A nanobody against bacterial glucose 1-dehydrogenase 1, substitution by substitution

The starting design is a nanobody of 122 residues, modelled against bacterial glucose 1-dehydrogenase 1. Every structure here, and every verdict on whether a substitution helps, hurts or leaves binding alone, comes from computation rather than experiment.

Target sequence: MKRLEGKTAIVTGAAQGLGEAIAIRLAKEGCAGVTLADLQTEKAQAVAQGIEAESPWCKTLVVKCDVTSEADVIEMVQRHLQAFGKLDIMVANAGILIAHDITEFPADQWKRW

Starting nanobody, numbered sequentially rather than by an antibody scheme: QVQLVESGGGSVQAGGSLRLSCAASGSIFSIFYMGWYRQAPGKQRELVAAILLGVSTHYADFVKGRFTISRDNAKNTVYLQMNSLKPEDTAVYYCKAVTLSGRGGRGVADYWGQGTQVTVSS

A model of the two together, with the target as the first chain:
Amino acid sequence: MKRLEGKTAIVTGAAQGLGEAIAIRLAKEGCAGVTLADLQTEKAQAVAQGIEAESPWCKTLVVKCDVTSEADVIEMVQRHLQAFGKLDIMVANAGILIAHDITEFPADQWKRW
Amino acid sequence: QVQLVESGGGSVQAGGSLRLSCAASGSIFSIFYMGWYRQAPGKQRELVAAILLGVSTHYADFVKGRFTISRDNAKNTVYLQMNSLKPEDTAVYYCKAVTLSGRGGRGVADYWGQGTQVTVSS
Repeated sequence: MKRLEGKTAIVTGAAQGLGEAIAIRLAKEGCAGVTLADLQTEKAQAVAQGIEAESPWCKTLVVKCDVTSEADVIEMVQRHLQAFGKLDIMVANAGILIAHDITEFPADQWKRW
Repeated sequence: QVQLVESGGGSVQAGGSLRLSCAASGSIFSIFYMGWYRQAPGKQRELVAAILLGVSTHYADFVKGRFTISRDNAKNTVYLQMNSLKPEDTAVYYCKAVTLSGRGGRGVADYWGQGTQVTVSS
């Protein structure tokens, strides 16, 4: 059984680095939807394609987002909700900001991310 | 339902400092934006500073390094440290939060505090 089965997530900075790694891991753990938010949308699209190939249960959405822009951040969340109907997990700057209904995931296991 | 309570306003001489606090309560676990706005008499409300996604900061151009926004996650409180205050900073300061709304984070809603007065005299 996958730990995040059916959950949906937004990851910012997802085009490369730690954000890319987190997005890949969330999909492997069973997320049904992952939004990859970044200014570098071509790189984020490549990550999304890799996720869908490796984790075919996971649908992806790429959103161009400047994380210092109120309008971009609100639009990012709204587009995610339009695509997936809910938001369970938000990861910003490699930190978990929102985590709905994953309390059975012990806090020490989040450190291995 | 999110409730926001501002505090820390008051009167100060030009060049002085104040620290505003905005304490959030209620359904706070899904807040992804908190910001400070101000409204002077006869003017429209304007953005001063914001924390986006818990970590990214934005400042209006008129701040010019005088104010610092910060967040205490343990207390669900956002602060505005205002230094080098000028008479033109006189305004009511409001806190805004934007959050997921509904069960399971199915929508978006924004909330405002009641405001706190800042008065800077020459």

The nanobody sits against a target helix carrying Glu70, Val73, Ile74 and Val77, and against neighbouring strands and loops. Its Phe32 in CDR1 and Leu53 in CDR2 meet mostly hydrophobic side chains, while its Tyr33, Tyr37 and Lys96 gather around the target's Glu70. CDR3 reaches across to the target's Leu87 and Ile98. Each new design is made from, and compared with, the best one so far, called the parent.

Q: What happens with Y33K in CDR1 and G54I in CDR2 together?

A: Predicted affinity falls sharply. In the parent, Tyr33 packs against the target's Glu70 and Gly54 only grazes its Leu97. A lysine might seem a natural partner for glutamate, but this design cannot be placed reliably on the target, and the effects of the two substitutions cannot be separated.

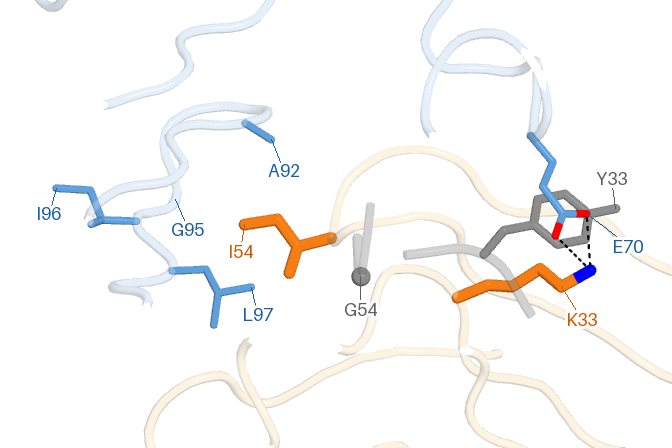
Y33K and G54I near the target's Glu70, Ala92 and Leu97, with old side chains gray, new ones orange and target residues blue. Dashes in these pictures mark polar contacts in a single prediction; only those that persist from model to model count as bonds in the text.

Q: How does Y33H fare?

A: It is predicted to weaken binding. Histidine still packs against the target's Glu70 and even adds a hydrogen bond to it. That bond apparently does not make up for trading tyrosine's ring for a smaller, more polar one.

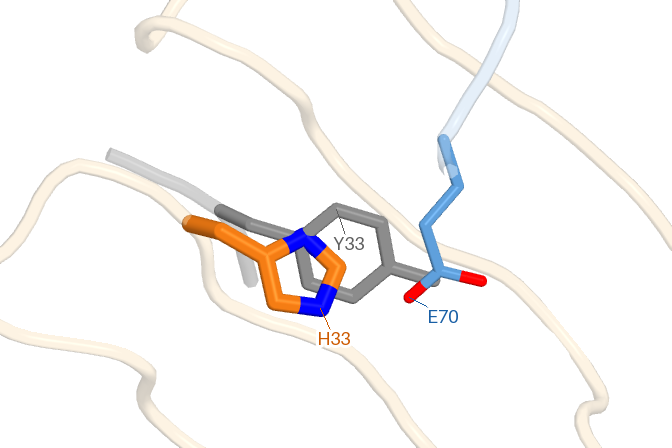
Y33H beside the target's Glu70.

Q: What does F32K do in CDR1?

A: This design ranks far lower. Phe32 lies against the target's Val73, Ile74, Val77 and Met90, whereas the lysine version has no dependable pose. A charged group is probably a poor match for that oily surface.

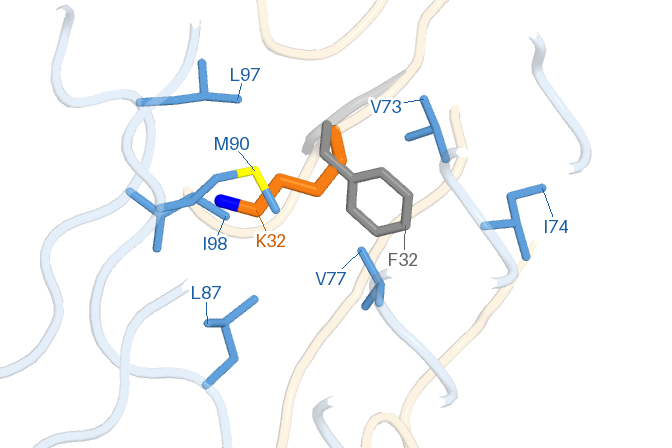
F32K laid onto the parent's pose, near the target's Val73, Ile74, Val77 and Met90.

Q: And L53V in CDR2?

A: It is expected to hurt badly. Leu53 nestles among the target's Val67, Val73, Met76, Met90 and Ala92, and with valine the placement becomes uncertain. Valine is also hydrophobic, but it is shorter and branches next to the backbone, so it may not fill the pocket.

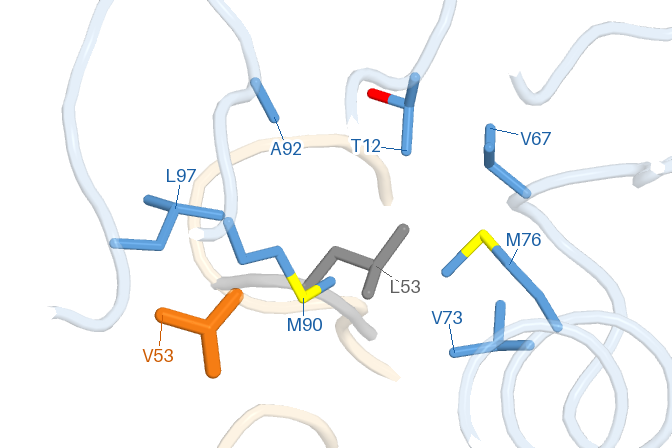
L53V with the target's Val67, Val73, Met76, Met90 and Ala92.

Q: What comes of Y33G?

A: The nanobody is predicted to bind much more weakly. Glycine removes the ring that rests on the target's Glu70, and no trustworthy pose emerges. Lost packing and a floppier CDR1 could both contribute.

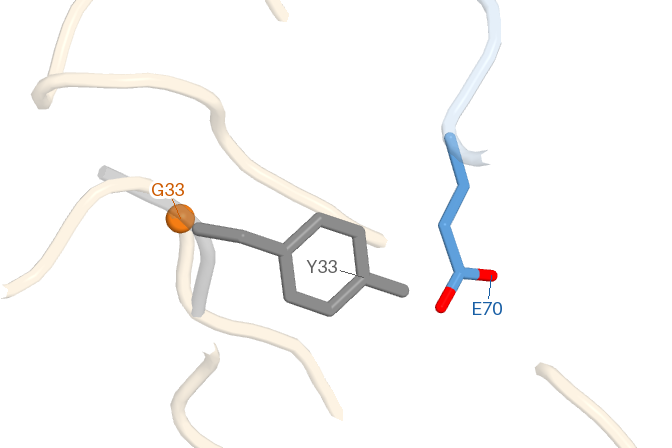
Y33G laid onto the parent's pose, beside the target's Glu70.

Q: How does L53Y compare with the parent?

A: It ranks far lower. Leucine's fit among the target's Val67, Met76, Met90 and their neighbours gives way to an unreliable pose. With both the smaller valine and the larger, more polar tyrosine faring poorly, this pocket seems selective about size and shape.

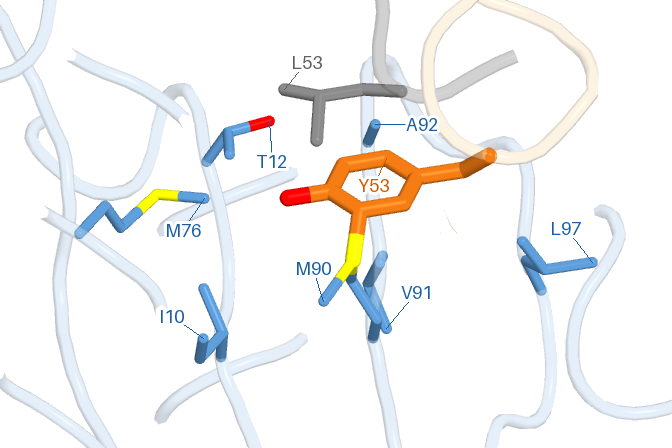
L53Y near the target's Thr12, Met76, Met90 and Ala92.

Q: What about Y33F?

A: Predicted affinity is about unchanged. Phenylalanine packs against the target's Glu70 as tyrosine does. Taken with the histidine and glycine designs, this suggests that the six-membered ring matters more than the hydroxyl. The parent keeps Tyr33.

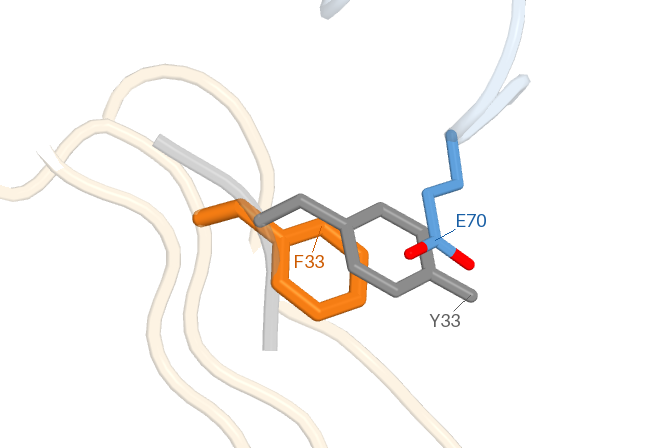
Y33F beside the target's Glu70.

Q: What is the effect of F29S in CDR1?

A: It is predicted to strengthen binding, and this design becomes the parent. Phe29 only brushes the target's Leu97 and Ile98, and serine makes no lasting contact, so the contacts do not explain the gain. Perhaps the loop settles more easily without a bulky ring that has little to pack against.

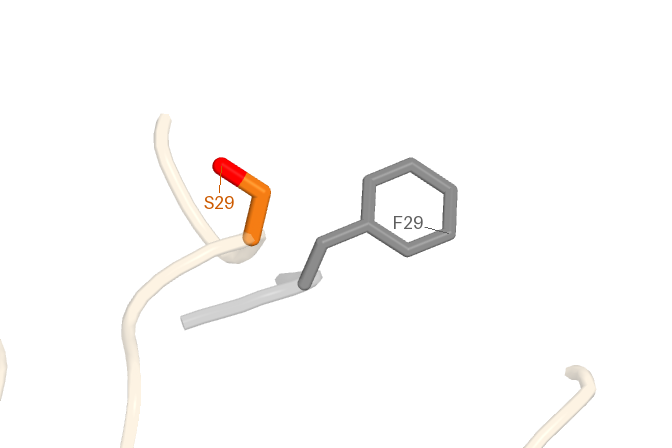
F29S, with no target residue close enough to be drawn.

Q: How does V108P in CDR3 turn out?

A: Predicted affinity drops steeply. Val108 lightly touches the target's Val77, Gln78 and Leu81, while proline packs against Val77 and Gln78. Closer contact does not account for a loss. Proline restricts the backbone and removes its amide hydrogen, which may disturb the shape of CDR3.

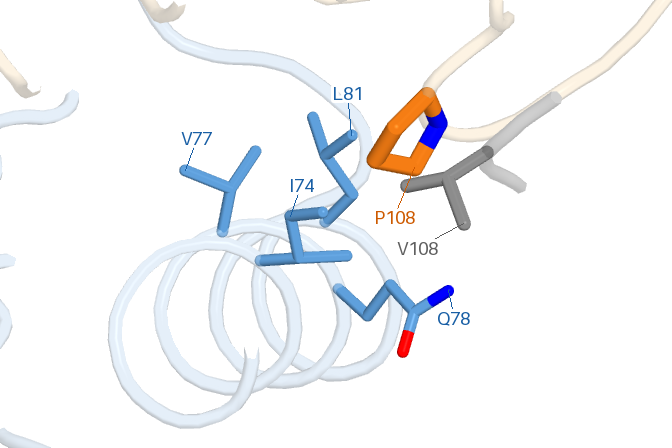
V108P facing the target's Ile74, Val77, Gln78 and Leu81.

Q: What does G107N do, one position along CDR3?

A: It ranks about level with the parent, which stays as it is. Glycine and asparagine both just skim the target's Leu81, so there seems to be room for a side chain here but little for it to grip.

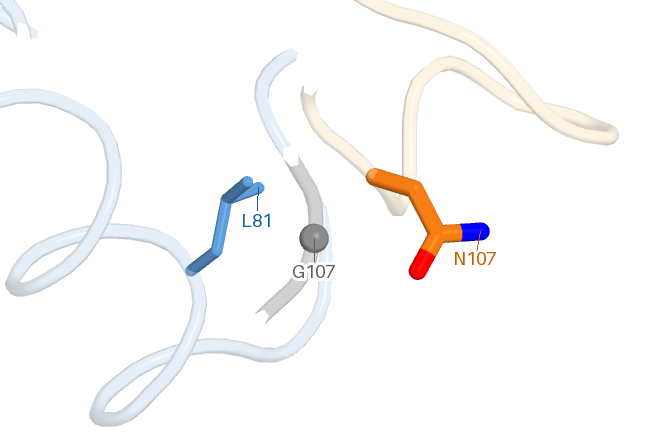
G107N near the target's Leu81.

Q: What happens with F32W?

A: It is predicted to weaken binding greatly. Phenylalanine's packing on the target's Val73, Ile74, Val77 and Met90 is replaced by a pose too uncertain to read. Tryptophan keeps the aromatic character, but its double ring may not fit the same space.

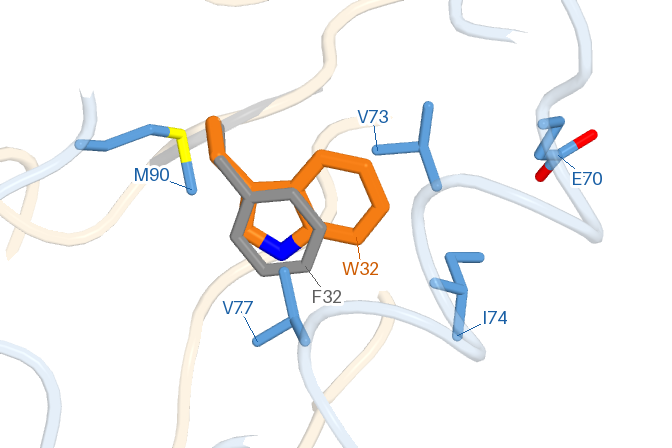
F32W laid onto the parent's pose, near the target's Val73, Ile74, Val77 and Met90.

Q: How do H58K in CDR2 and G107N in CDR3 fare as a pair?

A: Predicted affinity rises, and both are carried forward. Lys58, like the histidine before it, hardly meets the target's Thr68, and Asn107 still only skims its Leu81. Elsewhere, the nanobody's Val108 now packs against the target's Val77. Since G107N alone made little difference to the same parent, the gain likely comes from H58K or from the combination, though the contacts at these two positions do not show why.

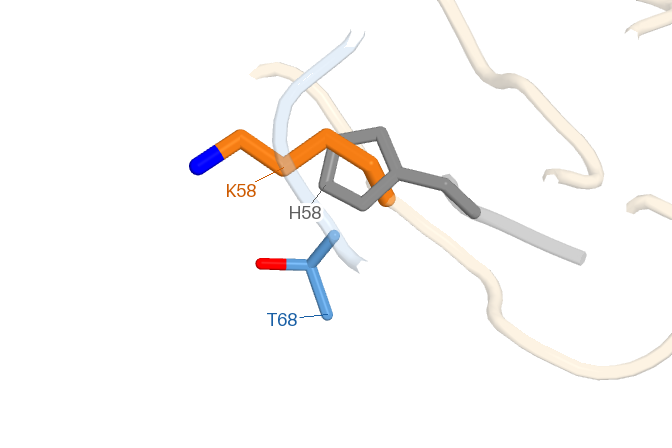
H58K near the target's Thr68.

Q: What about R106G in CDR3?

A: Predicted binding holds roughly steady, so Arg106 stays. Arginine's hydrogen bond to the backbone of the target's Gly85 is lost, leaving glycine in faint contact with Leu81 and Gly85. Meanwhile the nanobody's Ser30 regains a hydrogen bond to the target's His100, present at the start but missing in this parent. The arginine's bond may be dispensable, or the two changes may offset each other.

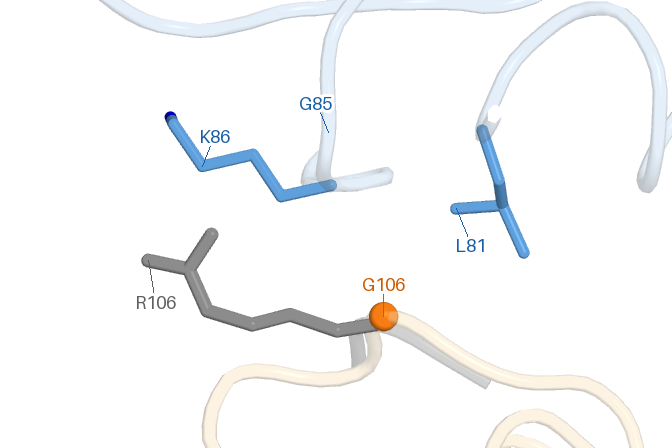
R106G near the target's Leu81, Gly85 and Lys86.

Q: What comes of pairing S30Y with F32Y in CDR1?

A: The design is predicted to bind far more weakly. Ser30 only grazes the target's Ile98 in this parent, whereas Tyr30 packs against Met90, Leu97 and Ile98. Tyr32 keeps phenylalanine's contacts with the target's Val73 and Val77 but loses Met90, and the nanobody's Val108 stops packing on Val77. The new ring at 30 may crowd the site, or the hydroxyl at 32 may suit it poorly, but neither is tested alone.

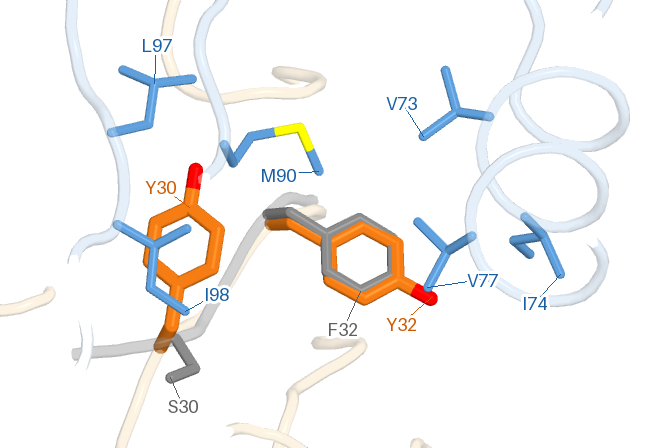
S30Y and F32Y with the target's Val73, Val77, Met90, Leu97 and Ile98.

Q: How does S29F, restoring the original CDR1 residue, compare?

A: It ranks much lower. Ser29 here lightly touches the target's Leu97 and Ile98, and phenylalanine only brushes Ile98. These marginal contacts cannot explain so large a drop, but the preference for serine now appears in both directions.

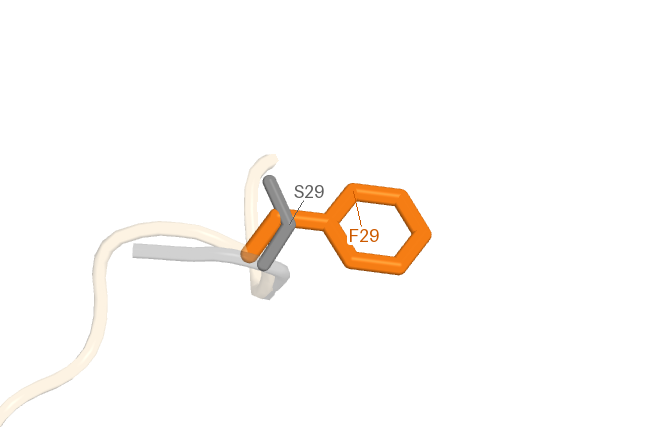
S29F, with no target residue near enough to appear.

Q: What is the effect of S56F in CDR2?

A: This design is predicted to bind more tightly and becomes the parent. Serine packs against the target's Val67, while phenylalanine covers both Val67 and Asn93, plausibly burying more surface beside the pocket that holds the nanobody's Leu53. Other contacts shift too: Ser30 hydrogen-bonds to the target's His100, Val108 picks up the target's Gln78, and Phe32 trades the target's Met90 for Ile74.

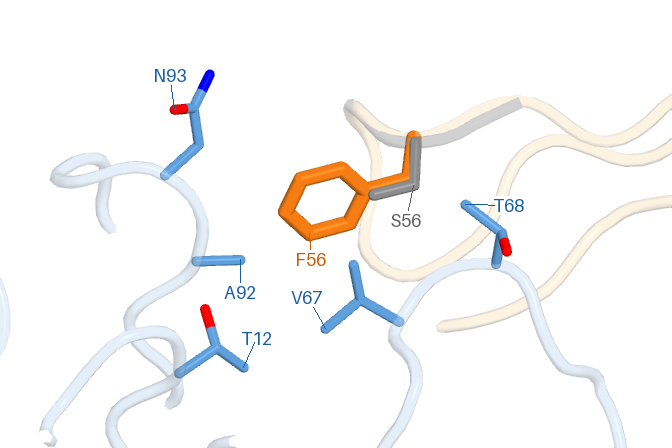
S56F with the target's Val67, Thr68, Ala92 and Asn93.

Q: What does F32G do?

A: It is expected to hurt severely. The ring lying on the target's Val73, Ile74 and Val77 is gone, and the nanobody can no longer be positioned with confidence. Alongside the lysine and tryptophan designs, this points to a need for a nonpolar side chain of about phenylalanine's size.

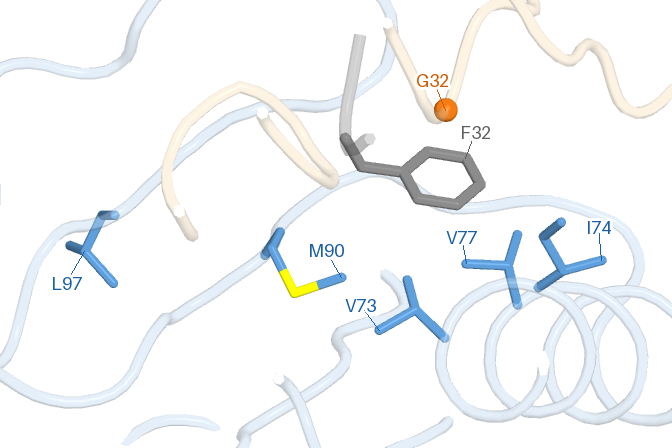
F32G laid out beside the target's Val73, Ile74, Val77, Met90 and Leu97.

Q: What happens when L53W in CDR2 is combined with V108Y in CDR3?

A: Predicted affinity falls a long way. In the parent, Leu53 fills its hydrophobic pocket and Val108 rests on the target's Val77 and Gln78. With both enlarged, no reliable pose remains. Overfilling the pocket would be consistent with L53Y, but either substitution could be responsible.

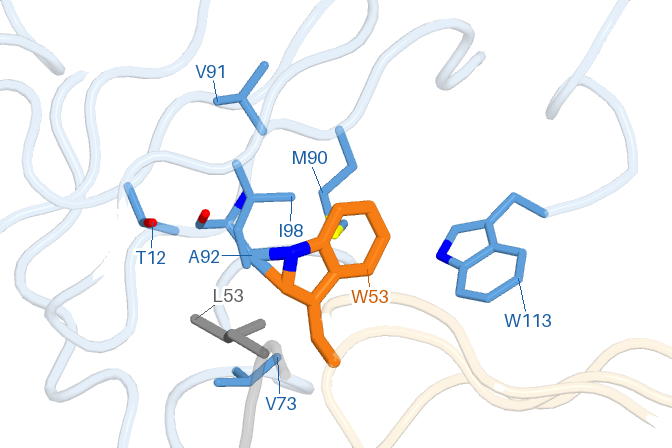
L53W near the target's Thr12, Val73, Met90 and Ala92.

Q: And V108A?

A: It ranks far below the parent. Alanine lacks the branches with which valine meets the target's Val77 and Gln78, and the pose becomes doubtful. Since proline also fares badly despite touching those residues, valine probably supplies both packing and a suitable loop shape.

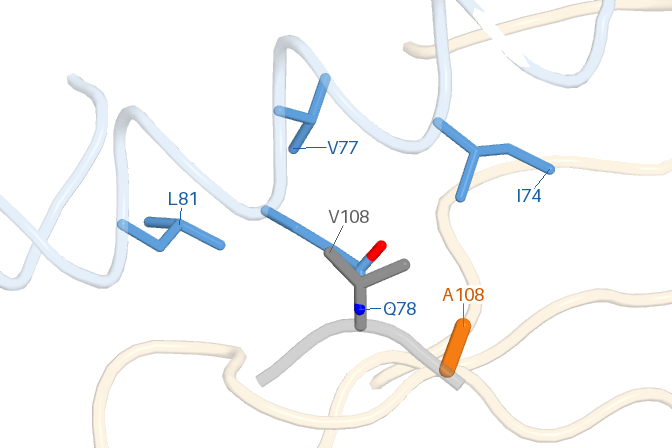
V108A facing the target's Ile74, Val77, Gln78 and Leu81.

The best design overall carries F29S, S56F, H58K and G107N. It ranks far higher than the starting nanobody, and its interface is predicted with confidence.

Its sequence: QVQLVESGGGSVQAGGSLRLSCAASGSISSIFYMGWYRQAPGKQRELVAAILLGVFTKYADFVKGRFTISRDNAKNTVYLQMNSLKPEDTAVYYCKAVTLSGRGGRNVADYWGQGTQVTVSS

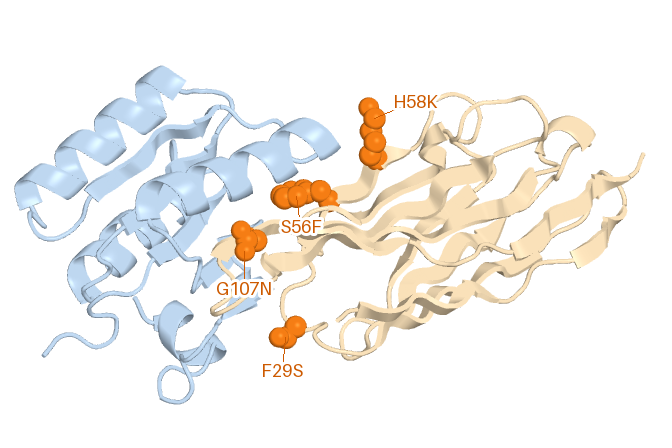
The whole final complex, with the target pale blue, the nanobody pale orange and the side chains that differ from the start as orange spheres.

The predictions favor a binder that matches this target's hydrophobic surface closely in shape. That means phenylalanine at 32 against the target's Val73, Ile74 and Val77, leucine at 53 in the pocket around its Val67, Met76, Met90 and Ala92, and valine at 108 against its Val77 and Gln78. The target's Glu70 is best met by tyrosine or phenylalanine at 33. It also takes a hydrogen bond from the nanobody's Tyr37 and a salt bridge from its Lys96, though neither position is varied here.

Around that core, the predictions favor phenylalanine at 56 over the target's Val67 and Asn93, a small serine at 29, and lysine at 58, at least alongside Asn107. Positions 106 and 107 appear more forgiving. They argue against shrinking or enlarging the side chains at 32 and 53, putting charge at 32, removing the ring at 33, placing proline or alanine at 108, and restoring the bulky ring at 29.